The target was a DUF2249 domain-containing protein from Actinomycetes, possibly one domain of it.

Target sequence: MNLPLVDASKGPSIPTLNASEIPHAVRHGAIHGALGTLNVGESMILIAPHDPLPLLKEVDQREESFTREYLKKEPKEVHIKFTRTA

Starting nanobody, numbered sequentially along the chain: QVQLQESGGGLVQAGGSLRLSCAASGRTGSPIAMAWFRQTPGKEREFVAAIRIRTGRPLYADSVKGRLTISRGNAKNTVSLQMNVLKPDDTAVYYCAAIIRERDGKQTYWGQGTQVTVSS

Predicted structure:
Amino acid sequence: MNLPLVDASKGPSIPTLNASEIPHAVRHGAIHGALGTLNVGESMILIAPHDPLPLLKEVDQREESFTREYLKKEPKEVHIKFTRTA
Amino acid sequence: QVQLQESGGGLVQAGGSLRLSCAASGRTGSPIAMAWFRQTPGKEREFVAAIRIRTGRPLYADSVKGRLTISRGNAKNTVSLQMNVLKPDDTAVYYCAAIIRERDGKQTYWGQGTQVTVSS
């Protein structure tokens, strides 16, 4: 186990958002807000309790383009890294 | 469905050059964008460069500006990454990605990767 706490706030770590920690009523809005902060070439990770297909359809409607990399895709836990490419 | 094939990796001396290529085949349509990422063991994939296919507009990670050039290839749905003045730190598996519009939305496809090794 590595404990690099000194880098937690300032290091090259990728911002990570856990959907299950966001109240359902504002969940999609919060996730869209986070995506909107990304400059081109920047990434964020979304953790969700399942593959978030409705959210992904909404992301497809955005003007930005994102690659999607599934870092984990299990029945009860999905991690998706979004990288803005345009 | 959609397959991406990278080529052009290999072993090169520091200061040398390589040209990577990636071709998307299958039901690709006109890809929105294609990109290069790289990965060293134990680390997350790192963005390197992307290009919008319709316009040819490139984007680069700060770490590679001035040394690496992404461009559209001569064949449809092909991109290349010209890599100049290579450093040992550029050693990685290089992955191609494509963002493709499909009937059910946008999908990202990944290649299997090509190894680039830069010896000192």

All structures and binding outcomes described here were computed, not measured.

## Round 1: A50P/I99L

A50P/I99L was a much poorer predicted binder than the starting design, which remained the reference. In the nanobody, A50 of CDR2 had rested against target T85, and I99 of CDR3 had covered the target strand from S65 to T67. The variant could not be placed reliably. Proline restricts the backbone and leucine branches differently from isoleucine, so either might have spoiled the fit.

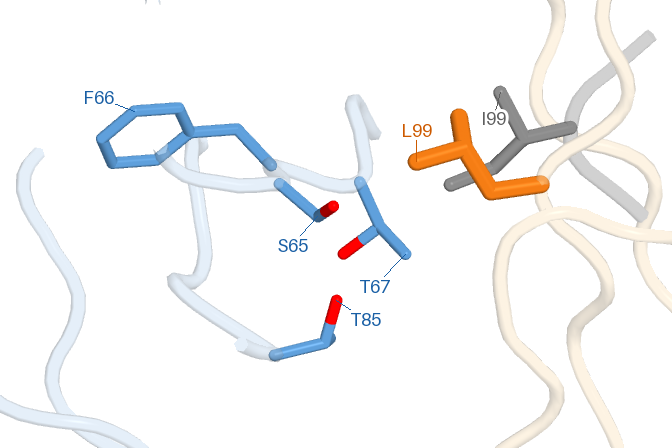
I99L beside target S65, F66, T67 and T85, with the old side chain gray, the new one orange and target residues blue. The close-ups each come from a single predicted structure, whose polar contacts are dashed; the discussion ignores those that don't recur across predictions.

## Round 2: I32T/T108S

I32T/T108S ranked far lower than the reference. I32 in CDR1 had only grazed target S65, whereas T108 in CDR3 had lain against T67 and R68 and hydrogen-bonded to the R68 backbone. Both mutations removed nonpolar surface, but with no dependable model of the complex, neither could be singled out.

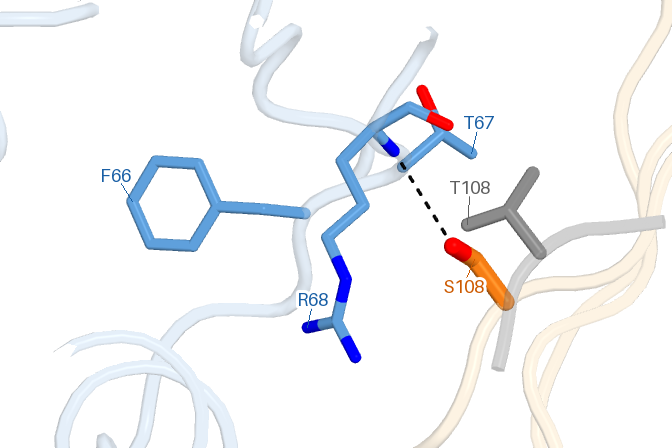
T108S with target F66, T67 and R68.

## Round 3: R52N/I99L

R52N/I99L was predicted to impair binding severely. R52 in CDR2 had formed a hydrogen bond to target S65, which the shorter asparagine might not reach, while I99 had contacted the same strand. No credible binding mode emerged. This repeat loss with I99L cast suspicion on leucine, although it had not been tested alone.

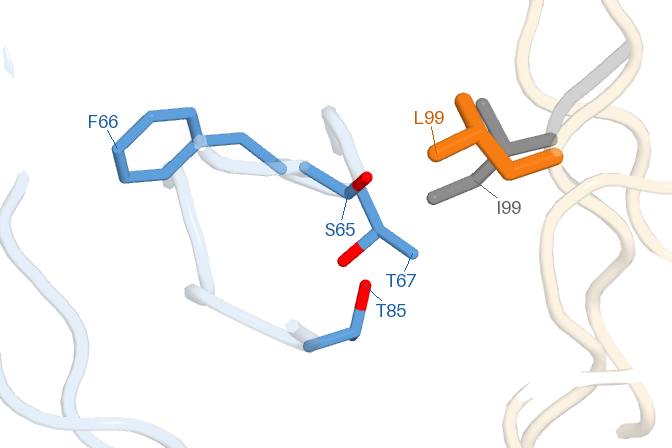
I99L next to target S65, F66, T67 and T85.

## Round 4: A33Y/K106Y

With A33Y/K106Y, the design ranked much lower. A33 in CDR1 had made no consistent contact, but K106 in CDR3 had leaned on target D60 and bonded to its backbone, while using its own backbone to bond to D60 and R68. The variant's position was uncertain. Aromatic rings may have crowded either site, and tyrosine also removed a positive charge near an acidic patch.

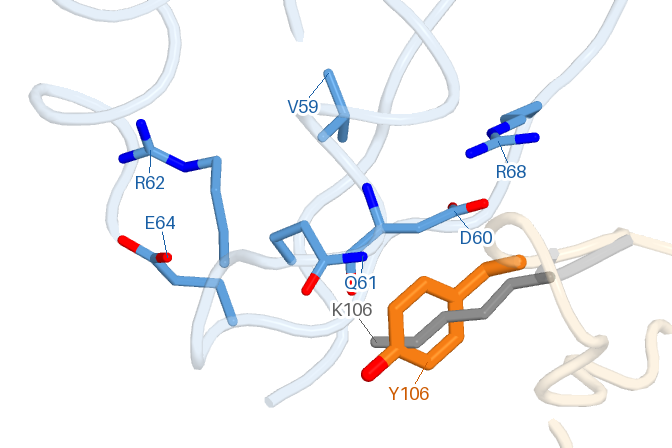
K106Y laid onto the earlier design's pose, near target D60, R62, E64 and R68.

## Round 5: R52Q/A97Y

R52Q/A97Y made a far poorer predicted binder. Glutamine shortened and neutralized the side chain that had bonded to target S65. Tyrosine added a large ring at the base of CDR3, where A97 had just brushed target T67. Crowding was a plausible cause, but the variant yielded no trustworthy complex in which to check it.

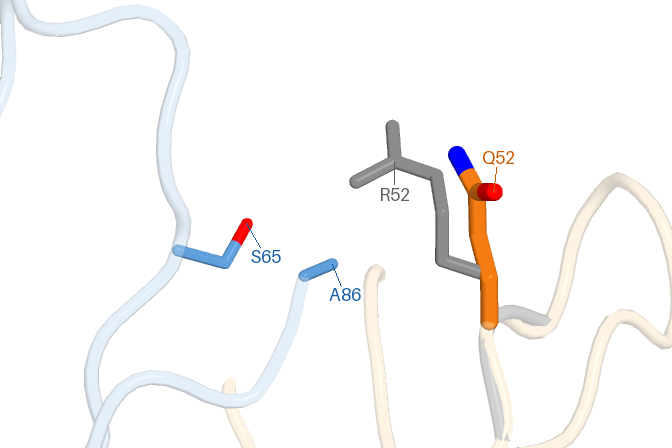
R52Q laid onto the earlier design's pose, with target S65 and A86.

## Round 6: I32Q/I99N

I32Q/I99N was predicted to weaken binding greatly, and its docking was unresolved. Both mutations exchanged a hydrophobic side chain for a polar amide. I32 had been marginal at target S65, while I99 had spanned S65, F66 and T67, making lost packing at position 99 the likelier, though unproven, explanation.

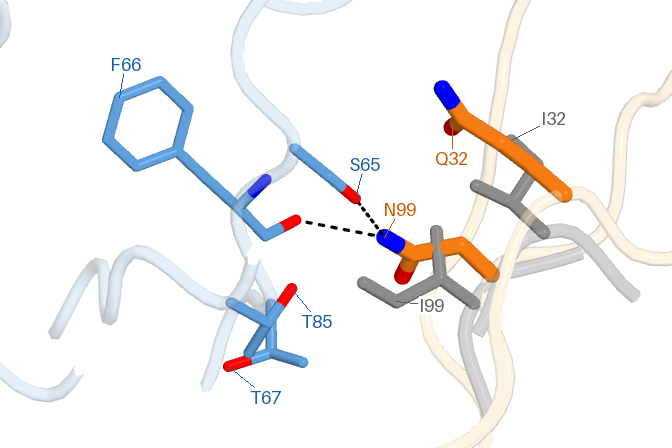
I99N and I32Q with target S65, F66, T67 and T85.

## Round 7: A33N/T108S

A33N/T108S ranked about level with the reference and was not kept. Unlike alanine, N33 hydrogen-bonded to target S65 and T85 and nestled against T85 and A86. S108 lost threonine's hydrogen bond to R68 and only skimmed the strand.

Elsewhere in the nanobody, F37 gained contact with target T85, and K106 traded its hydrogen bonds with D60 and R68 for bonds to the E63 and E64 backbone. Gains and losses may have cancelled. Serine at 108 was therefore tolerable in at least this pairing.

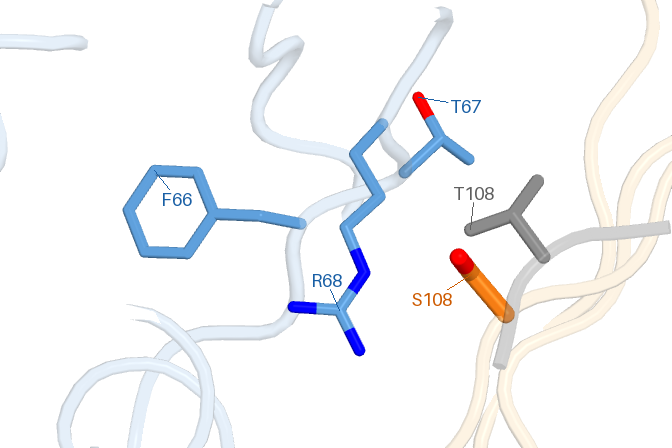
T108S alongside target F66, T67 and R68.

## Round 8: G105K/K106V

G105K/K106V ranked far below the reference. G105 in CDR3 had scarcely met target D60, while K106 had bonded to D60 and R68. Moving the positive charge back one position and putting a short, branched valine at 106 may have distorted the loop, though no reliable structure was available to show this.

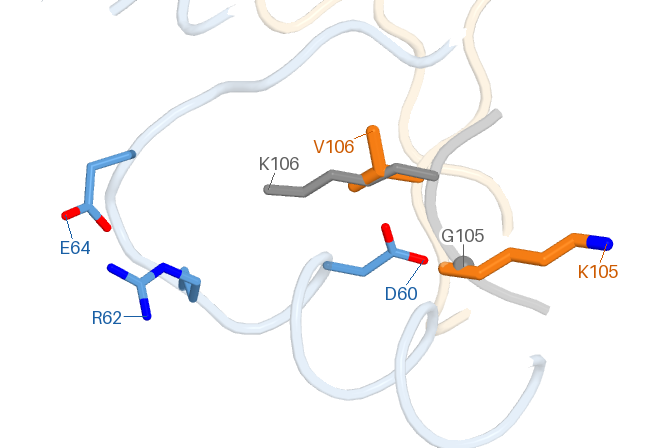
K106V and G105K near target D60, R62 and E64.

## Round 9: I99M/T108L

Predicted binding was greatly impaired by I99M/T108L, which left the nanobody without a well-defined position. I99 and T108 had both pressed against target T67, with T108 also bonding to the R68 backbone. Each branches close to the main chain, a shape that favors extended conformations. Their longer replacements may have fitted the target strand less snugly.

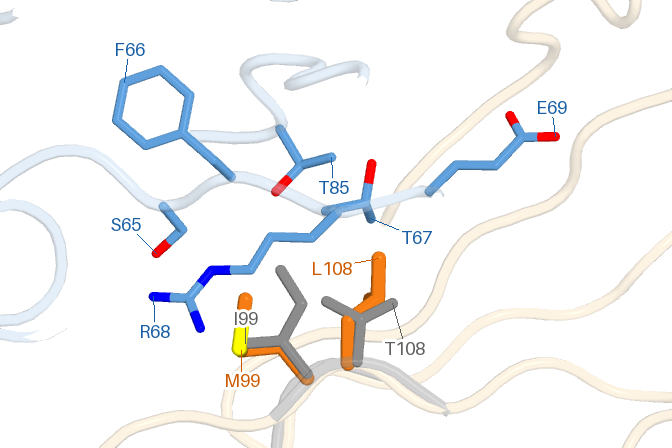
I99M and T108L laid onto the earlier design's pose, along target S65 to E69 and T85.

## Round 10: P58A/K106R

P58A/K106R was a much better predicted binder and became the reference. Position 58 in CDR2 had no lasting target contact before or after. Like lysine, R106 lay against target D60 and bonded through its backbone to D60 and R68, although the additional bond to the D60 backbone was absent.

These contacts did not explain the gain. Arginine's broad, positively charged tip might suit the acidic surroundings, or removing proline might have relaxed CDR2.

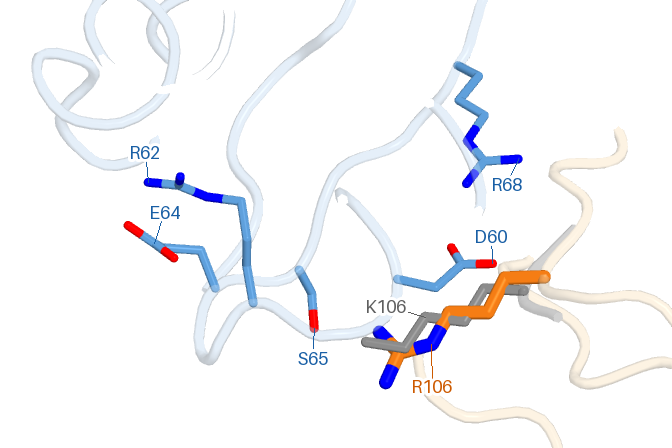
K106R with target D60, R62, E64, S65 and R68.

## Round 11: L59N/T108L

L59N/T108L ranked much lower than the new reference and gave no convincing complex. L59 in CDR2 had covered target V40 and A86, a nonpolar patch poorly suited to asparagine. Leucine at 108 again removed threonine's hydroxyl and added bulk beside target T67 and R68. Either change could have accounted for the loss.

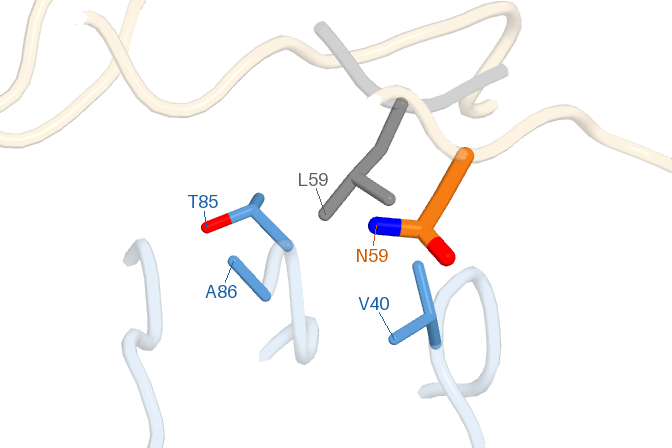
L59N beside target V40, T85 and A86.

## Round 12: G105M/T108M

G105M/T108M was a far poorer predicted binder. Methionine replaced both the glycine at the fringe of target D60 and the threonine seated on T67 and R68. The resulting arrangement was too uncertain to interpret. Every larger residue tried at 108 had now accompanied a steep drop, suggesting limited room there.

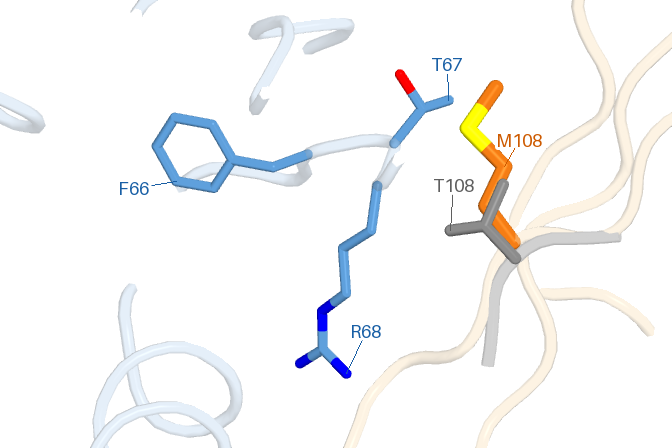
T108M laid onto the earlier design's pose, with target F66, T67 and R68.

## Round 13: G105L/Q107E

G105L/Q107E was predicted to improve binding and replaced the reference. Where glycine had hardly reached target D60, L105 settled against L56 and K57 on the target helix. Q107 had lacked a stable contact, but E107 formed a salt bridge with target R68. The nanobody's D104 also gained packing and a salt bridge with K57.

CDR3 thus added both nonpolar contact and complementary charges, and either could have driven the gain. Position 105 evidently did not require glycine.

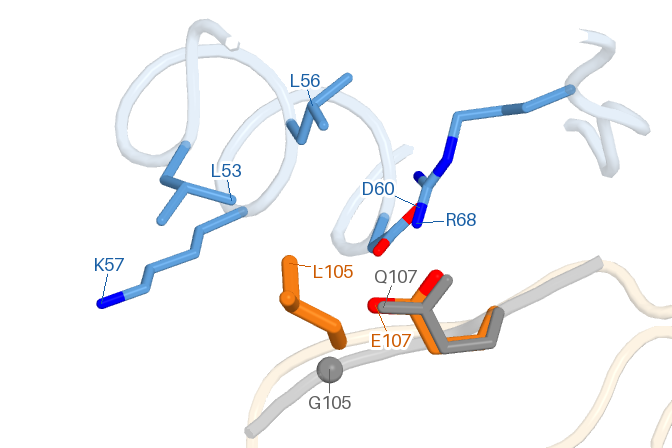
G105L and Q107E with target L53, L56, K57, D60 and R68.

## Round 14: R52M/E107R

The R52M/E107R variant ranked far lower, so the reference stood. M52 touched target A86 but gave up arginine's hydrogen bond to S65. R107 lost the salt bridge and made only glancing contact with target R68, whose positive charge it now shared. Framework W110 also lost contact with target T67. The added nonpolar contact apparently could not offset these losses.

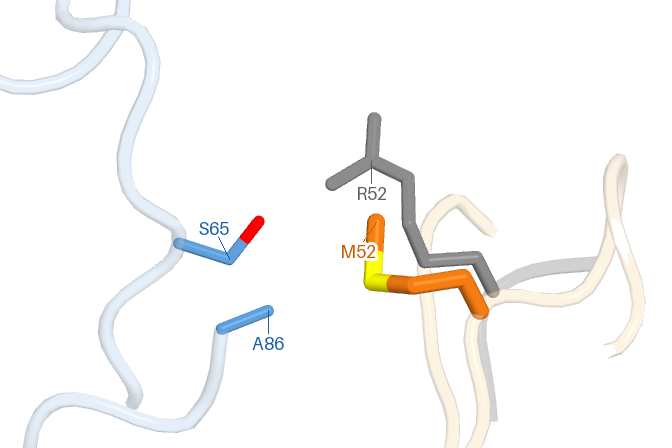
R52M near target S65 and A86.

## Round 15: A33V/I53W

A33V/I53W ranked higher and was carried forward. V33 lightly touched target S65 and T85, which alanine had not steadily reached. Position 53 in CDR2 made no persistent contact as either isoleucine or tryptophan. In the framework, F37 gained contact with target T85, while R45 stopped packing against E69. A subtle reseating may have helped, but the contacts offered no clear explanation.

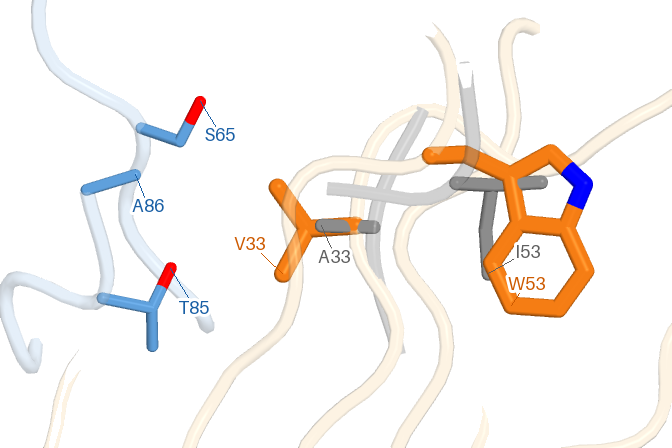
A33V and I53W with target S65, T85 and A86.

## Round 16: A50I/D104P

A50I/D104P was predicted to impair binding sharply and was dropped. A50 had fitted against target T85, where isoleucine may have been too large. D104 had leaned on target K57 and paired with its charge, whereas proline is neutral and constrains the loop. Without a reliable complex, the two effects could not be separated.

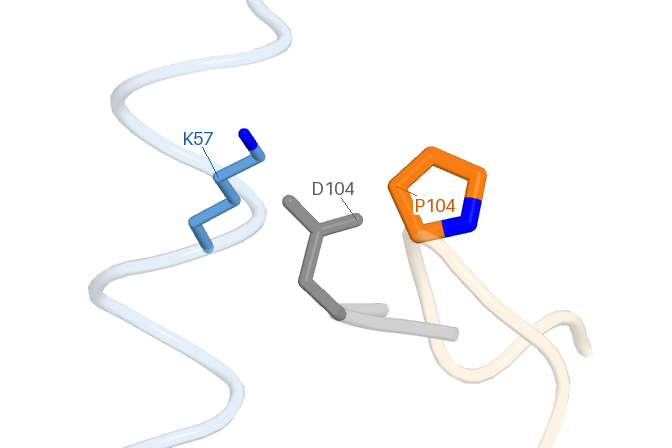
D104P beside target K57.

## What the predictions favor

The best design came from round 15. It carried A33V/I53W/P58A/G105L/K106R/Q107E and ranked far higher than the start.

Final sequence: QVQLQESGGGLVQAGGSLRLSCAASGRTGSPIVMAWFRQTPGKEREFVAAIRWRTGRALYADSVKGRLTISRGNAKNTVSLQMNVLKPDDTAVYYCAAIIRERDLRETYWGQGTQVTVSS

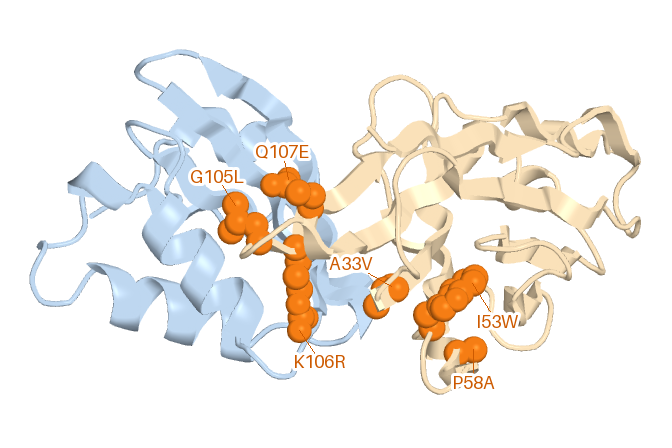
The whole final complex, with the target pale blue, the nanobody pale orange and side chains that differ from the start as orange spheres.

The predictions favored a binder that followed the target strand from S65 to E69. Compact, branched I99 and T108 sat against T67, while R106, T108 and W110 hydrogen-bonded to R68. R52 supplied a long polar side chain that reached S65 and the E63 backbone. Nearby, aromatic F37 and F47, small A50 and hydrophobic L59 together covered the target surface around V40, T83, T85 and A86. Framework E44 and R45 paired with target K81 and E69, respectively.

At the target helix, the favored combination was an acid at 104 for K57, leucine at 105 for L56 and K57, and arginine at 106 beside D60. Glutamate at 107 was also retained, although its salt bridge to R68 was not among the final model's contacts.

Because mutations came in pairs, individual preferences remained inferences. The predictions argued against replacing I99 or R52, enlarging A50, A97 or T108, making position 59 polar, removing the charge at 104 or 106, and placing a positive residue at 107 opposite target R68.